A nanobody against a DUF6894 domain from Microvirga

One tryptophan, set in a loop, stands out among the residues of the target site. The site also includes hydrophobic strand residues, a loop carrying adjacent aspartates, and a helix rich in acidic side chains. The target is a DUF6894 domain-containing protein from Microvirga, possibly just one domain of it, and the binder is a nanobody (VHH). All the complexes are computer models, and every binding outcome is a prediction drawn from them.

Target sequence: MRCYFHLVNSHETIPDDVGIEVTDLTTAKDHALQAIEDIREEAIQLGASWQGWRLDIVDPSGNILLSIPLDPPLHSVGSFWKN

Starting nanobody: QVQLQESGGGSVQAGGSLKLSCAASGRTFSTLSVGWFRQAPGQDREFVATISKRGKTLYADSVKGRFTISRDNAKNTGYLQMNSLKPEDTAVYYCAAFKYGIAILSPKNSYWGQGTQVTVSS

The two are predicted to dock like this:
Amino acid sequence: MRCYFHLVNSHETIPDDVGIEVTDLTTAKDHALQAIEDIREEAIQLGASWQGWRLDIVDPSGNILLSIPLDPPLHSVGSFWKN
Amino acid sequence: QVQLQESGGGSVQAGGSLKLSCAASGRTFSTLSVGWFRQAPGQDREFVATISKRGKTLYADSVKGRFTISRDNAKNTGYLQMNSLKPEDTAVYYCAAFKYGIAILSPKNSYWGQGTQVTVSS
């Protein structure tokens, strides 16, 4: 199956113009997780933020097969005490 | 900027081996993932293999067990060892380097070589 990996937020898309052929969605997810690791590492080094961004795995028709957020969920352990 | 130049392509018979090289100009090679793609006439460009800046590898199922990707950051060079070659492996092979792994292949985030021809005859 052919997959494309787009970076998207509510306003814009940074498209994957090439795509890759993979056997299944699990393999596509492995590629996506590798990219996310690199993006997060660069963001730390450059002081950049990908808040509100996600990585969309799409098929050639543009159907979203999987969407993985780049910003991690908040841990709320400390904030509960404040309430 | 990174400039990439492939070498090591050529013609071999089925069952043979070739080793492709991808020489990078630039001191940032160690901060990039490296990949190999191929394109046969009349086909879409196909992913072959990638190696992350930390050495993690991923392969297309069609080449798994036959091809090995590696990198030498001291030499700013990536490699693709191709064993047990089949006529179906005939293509132009492109080296690429990526800021964000293989998943975001826009012109701003990826660098591509010019390609090297690999021909496998039966």

Residues are numbered sequentially along each chain, not by an antibody scheme. Substitutions are always in the binder, and each variant is made from and compared with the reference, the highest-ranking design so far. The first reference is the starting nanobody, which the modeling cannot place on the target with confidence.

The first variant makes two substitutions in CDR3, G101L and L105I. With no dependable pose, neither original residue has a known partner. The variant ranks lower and is set aside. Its pose is just as uncertain, so contacts offer no explanation.

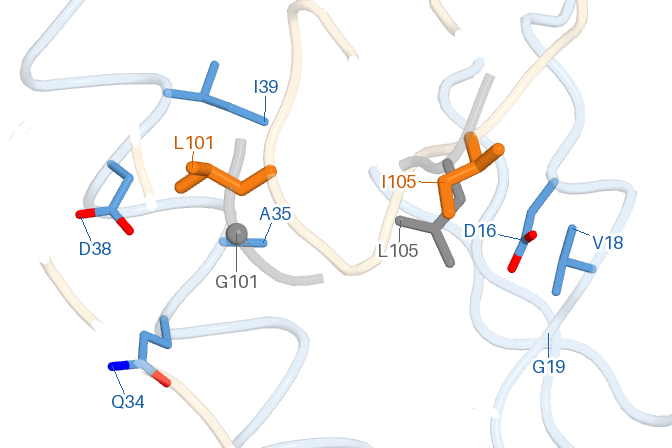
G101L and L105I near target D16, V18, Q34 and D38, with old side chains in gray, new ones in orange and target residues in blue. These views use one predicted model apiece and draw its polar contacts as dashes; the text follows the consensus of the predictions, so the two can differ.

Y100R and I102L, also in CDR3, exchange an aromatic ring for a positive charge and one aliphatic shape for another. Again the old residues have no reliable contacts. The result is a predicted loss. The binder still lacks a settled position, and the effects of the two substitutions cannot be separated.

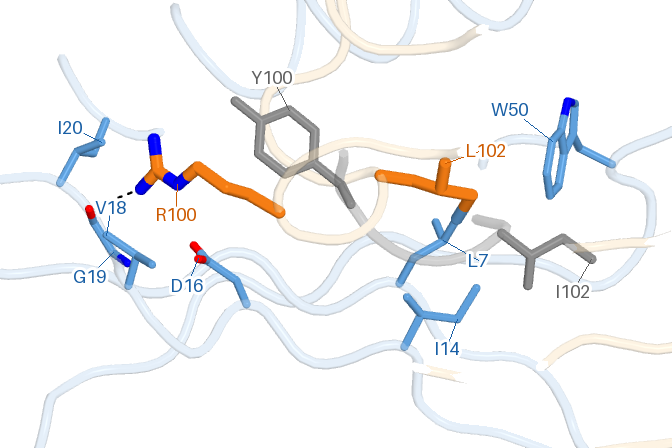
Y100R and I102L, with the designs superimposed, near target L7, I14, V18 and W50.

S52G removes a small polar side chain from CDR2, at a position with no assigned partner. This variant is a better predicted binder and becomes the reference. A pose now emerges, with binder CDR2 against the target helix and CDR3 reaching target F5 and V18. G52 itself only grazes target Q34, so the benefit is probably indirect: glycine may let the loop bend differently or sit closer to the helix.

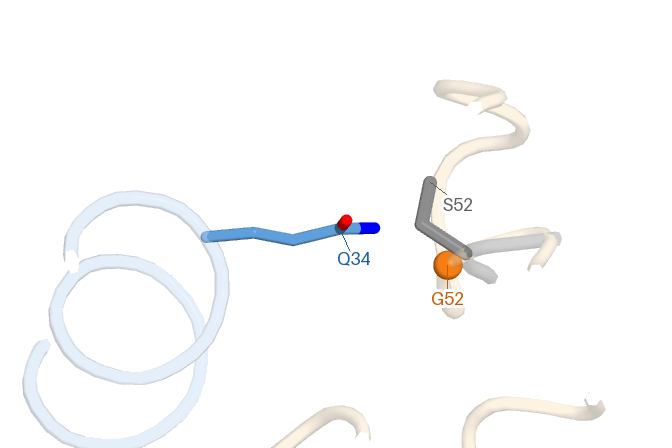
S52G beside target Q34.

Next come G101R and A103I in CDR3. In the reference, the backbone of G101 hydrogen-bonds to target D38, and A103 rests against target F5. The pair ranks lower, and the pose becomes unreliable. Arginine might seem a natural partner for an aspartate, but the existing bond uses the backbone, and there may be little room for a side chain. The branched isoleucine could equally be responsible.

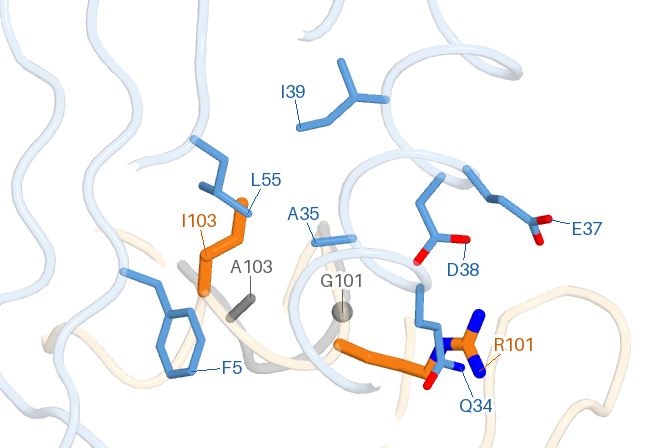
G101R and A103I, superimposed on the reference pose, near target F5, Q34, A35 and D38.

I51G strips the side chain from a CDR2 residue that only brushes target Q34. A predicted loss follows, with no trustworthy placement of the binder. Isoleucine at this position commonly points into the nanobody's own core, so its removal may loosen the support for CDR2.

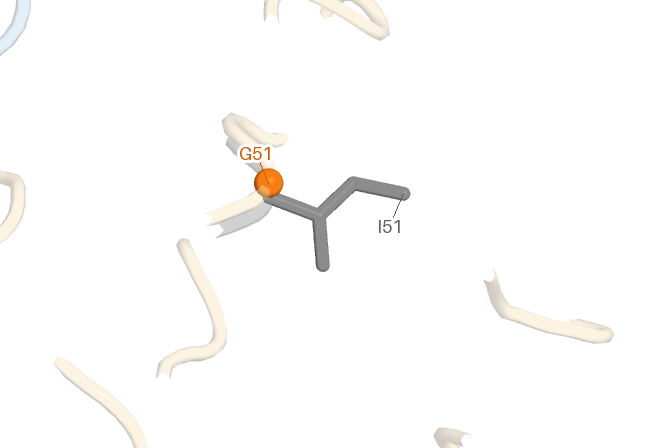
I51G, with no target residue close enough to be drawn.

G52I in CDR2 is paired with K99I in CDR3. G52 lies at the edge of target Q34, while K99 forms a salt bridge with target E42. The variant is a far poorer predicted binder, and no clear pose survives. Bulk at 52 plausibly undoes what glycine allowed, and isoleucine at 99 cannot pair with a carboxylate. Either or both could account for the drop.

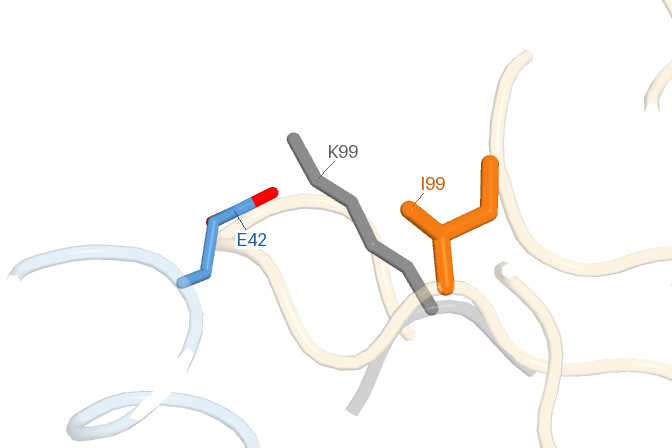
K99I, superimposed on the reference pose, near target E42.

K53R and L105W enlarge one residue in each of the same two loops. K53 lies against target D38, and L105 against target V18. This combination ranks far lower and cannot be docked with confidence. Since the charge at 53 is preserved, shape is the likelier problem, whether that of the broad guanidinium group or of the large indole ring.

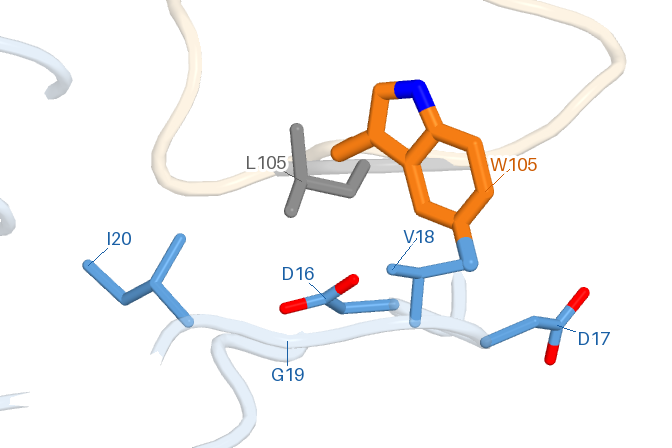
L105W beside target D16, D17, V18 and I20.

T50Q and G101N introduce amide side chains. T50, in CDR2, has only marginal contact with target Q34, and G101 has its backbone hydrogen bond to target D38. The predicted loss is large, and the pose is again uncertain. Leucine, arginine and asparagine at 101 have all appeared in lower-ranking variants, which suggests a need for glycine's small size or flexibility, although each came with a second substitution.

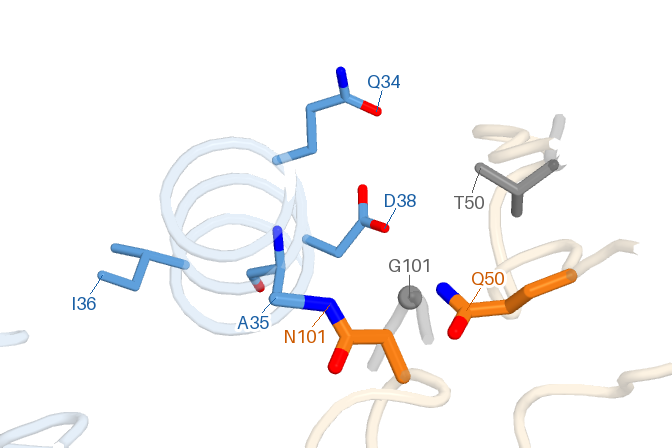
T50Q and G101N near target Q34, A35 and D38.

K56R in CDR2 comes with A103L in CDR3. K56 makes a backbone hydrogen bond with target Q34, and A103 touches target F5. Together they give a predicted gain, and both are carried forward. R56 hydrogen-bonds to target Q34, lies along Q34 and D38, and forms a salt bridge with E41. L103 reaches beyond target F5 to I20, H31 and A35, apparently filling a hydrophobic space between strands and helix.

The pose also shifts. Binder framework residues F37 and F47 meet target V18 and I20, respectively, and binder R45 gains a backbone hydrogen bond with target R2. Meanwhile, binder K53 leaves target D38, binder K99 loses its salt bridge with E42, and binder Y100 leaves I39. Both new side chains look well suited to their surroundings, but the credit belongs to the pair.

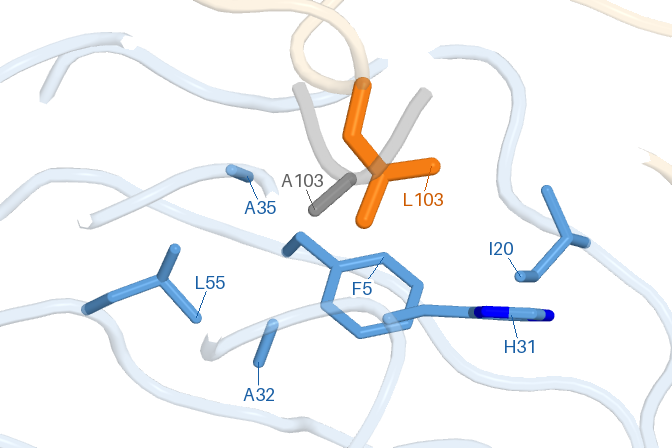
A103L among target F5, I20, H31 and A35.

K53F alters a single CDR2 residue. In the shifted pose, K53 lies against target E42 and forms a salt bridge with it. The variant ranks much lower. F53 touches target D38, E41 and E42, but an uncharged ring is a poor partner for carboxylates, and the missing positive charge is the likely cause. The effect also spreads: binder R56 loses its salt bridge with target E41, binder L58 its contact with Q34, and binder R45 its bond with R2. Touching more residues does not necessarily make a better interface.

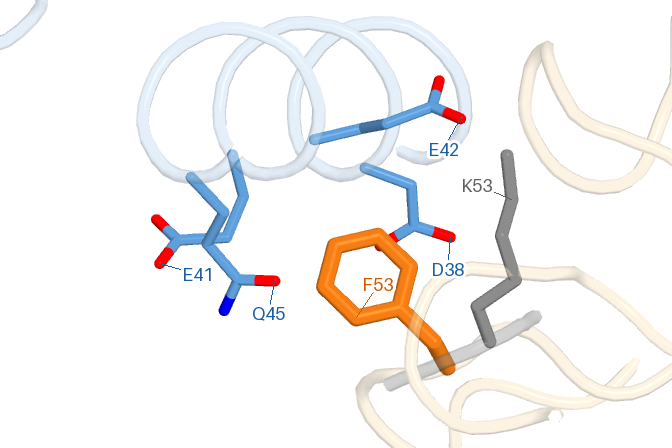
K53F beside target D38, E41, E42 and Q45.

L58I and L105V replace two leucines with beta-branched residues. L58, in CDR2, sits against target H31 and Q34. L105 touches target V18 and shares a backbone-to-backbone hydrogen bond with D17. The variant is a better predicted binder and takes over as the reference. I58 and V105 keep the same partners, and the differences appear elsewhere. Binder R54 now forms a salt bridge with target D38, hydrogen-bonds to its backbone and lies against E42, while binder L103 slips away from target I20. A subtle reseating may bring CDR2's charge closer to the acidic helix, though it is unclear which substitution causes it.

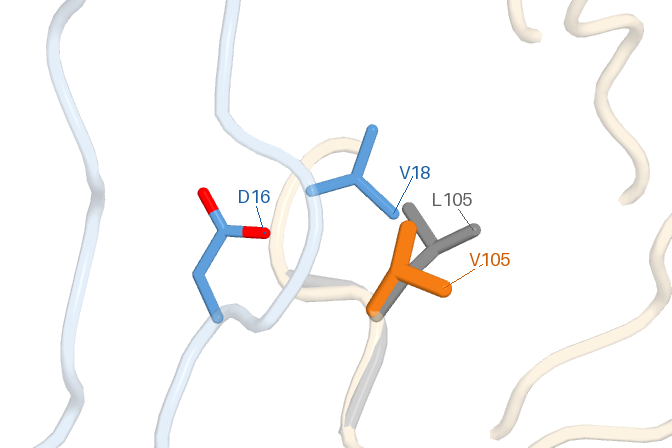
L105V next to target D16 and V18.

R56Y is combined with V105P. R56 holds its hydrogen bond to target Q34, its contact with D38 and its salt bridge with E41, while V105 engages target D17 and V18. The outcome is a large predicted loss. In a shifted pose, Y56 hydrogen-bonds to target H31 and touches Q34, but the E41 salt bridge is gone. Binder R54 meets target E37 while losing E42 and the backbone of D38, and binder R45 lets go of target R2. P105 keeps valine's contacts and adds target D16, so the lost charge at 56 is the more obvious suspect, although proline's rigidity may contribute.

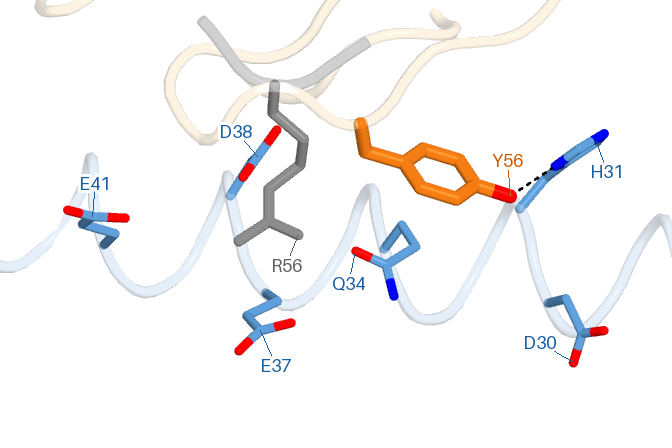
R56Y near target H31, Q34, D38 and E41.

V105F puts an aromatic ring in place of the valine that touches target V18 and bonds to the backbone of D17. Predicted binding is essentially unchanged, and valine stays. F105 preserves those interactions and adds packing and a backbone hydrogen bond with target D16. Binder D61, I104 and S106 gain contacts with target T23, I14 and P15, respectively, while binder Y100 loses target L7. Position 105 seems to tolerate some range of size, perhaps because its bond to D17 runs through the backbone.

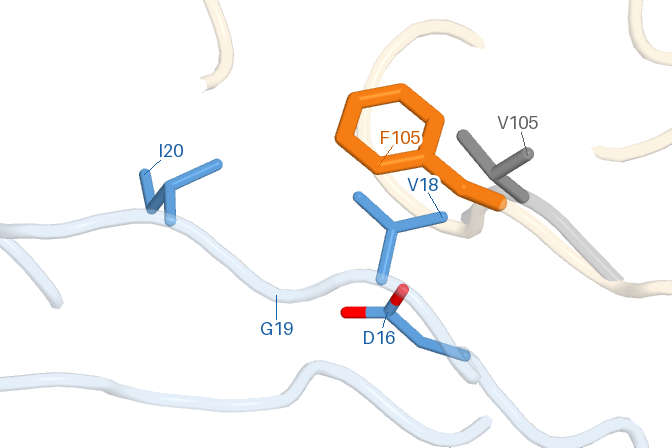
V105F alongside target D16, V18 and I20.

Y59D, at the end of CDR2, accompanies S106T in CDR3. Both old residues are peripheral: Y59 skims target I20 and H31, and S106 skims target I14 and P15. The variant is a much poorer predicted binder. D59 remains barely in reach of H31, while T106 settles against I14 and P15 and hydrogen-bonds to the P15 backbone. Binder L103 regains target I20, but binder R54 gives up target D38 and E42 for a hydrogen bond to Q45. Losing that charge pairing may outweigh the added contacts, and replacing the ring at 59 with an acid may unsettle CDR2.

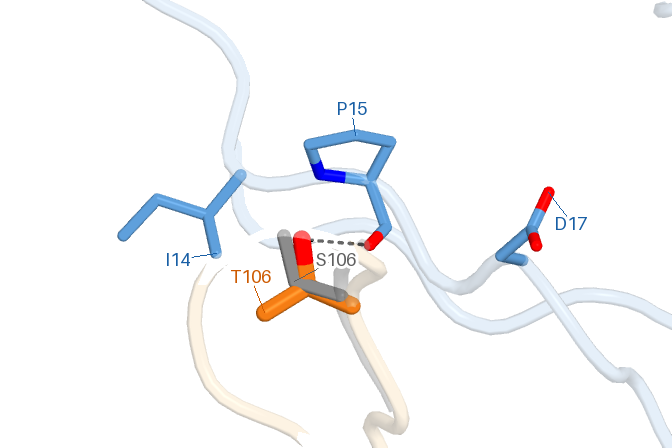
S106T near target I14, P15 and D17.

Y59F, I104S and P107E are introduced together. Y59 has its faint contacts with target I20 and H31, I104 lies against target F5, L7 and D16, and P107 rests on target D17. This variant ranks higher and becomes the reference. F59 keeps the ring and only grazes H31. S104 stays against L7 and hydrogen-bonds to the backbone of F5, while E107 keeps the D17 contact and adds a backbone hydrogen bond to it. Binder L103 recovers target I20, although binder Y100 loses target L7 and binder I102 loses Q34.

A small hydroxyl at 104 may suit an exposed strand backbone better than a bulky hydrocarbon does. At 107, replacing proline frees a backbone NH, which could matter more than the acidic side chain. None of the three substitutions is tested alone.

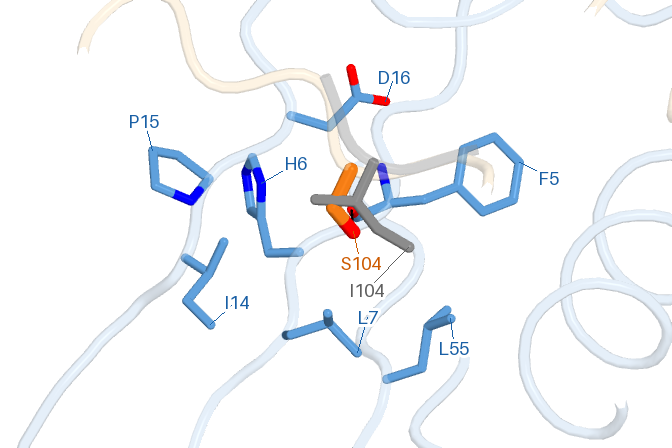
I104S near target F5, L7, I14 and D16.

L32Y in CDR1 and N109D in CDR3 change residues that have no consistent contact with the target. A large predicted loss results. Neither new residue makes steady contact either, yet the binder adopts a different pose. Direct contacts do not explain this; altered loop conformations, or added negative charge near an acidic target, are possibilities.

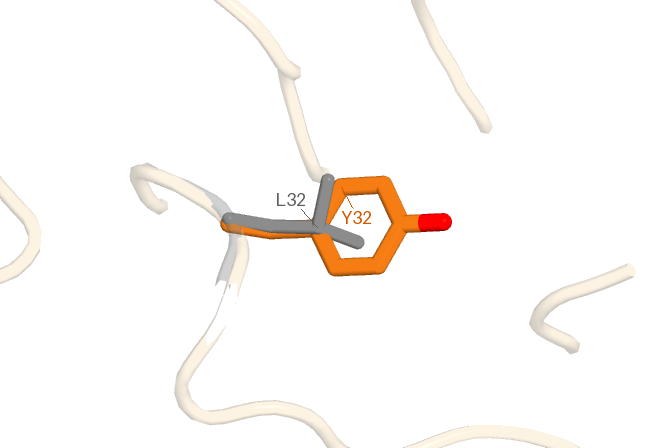
L32Y, with the designs superimposed and no target residue close enough to be drawn.

The best design overall therefore carries S52G, K56R, L58I, Y59F, A103L, I104S, L105V and P107E. It ranks far higher than the starting nanobody, and its interface is predicted with confidence.

Final nanobody: QVQLQESGGGSVQAGGSLKLSCAASGRTFSTLSVGWFRQAPGQDREFVATIGKRGRTIFADSVKGRFTISRDNAKNTGYLQMNSLKPEDTAVYYCAAFKYGILSVSEKNSYWGQGTQVTVSS

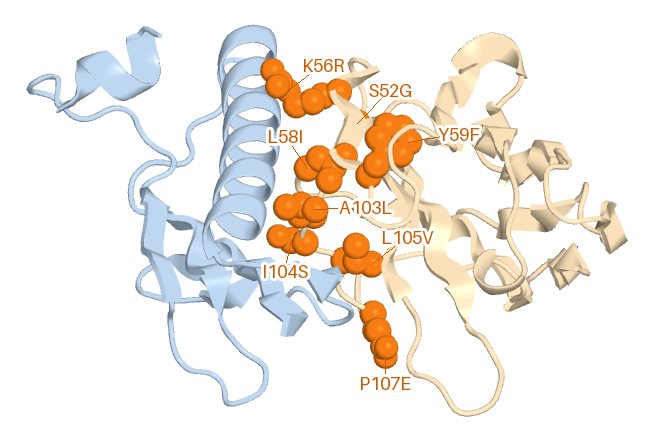
The whole final complex, with the target in pale blue, the binder in pale orange and side chains that differ from the start as orange spheres.

For this target, the predictions favor positively charged CDR2 side chains facing the acidic helix: binder K53 at target E42, R54 at D38 and E42, and R56 at E41 and Q34. They also favor a hydrophobic center, with binder L103 among target F5, I20, H31 and A35. Around it, binder I58 covers target H31 and Q34, binder I102 meets A35 and D38, and binder Y100 lies against I14 and the loop tryptophan, W50. The framework contributes too, with binder F37 and W112 on target V18, F47 on I20, and R45 bonded to R2.

Along the target's strand and aspartate loop, the models favor hydrogen bonds involving the backbone: a small polar residue at binder 104 for target F5, and binder 105 and 107 for target D17. The side chain at 105 can be valine or phenylalanine, lying against target V18. Glycine is favored at binder 52, and appears worth keeping at 101, as does isoleucine at 51. The clearest change to avoid is replacing the positive charge at 53 with an aromatic ring. Paired substitutions also argue, less firmly, against tyrosine at 56, an acid at 59 and bulk at 52 or 101, and they show that even loop residues away from the interface can change the predicted pose.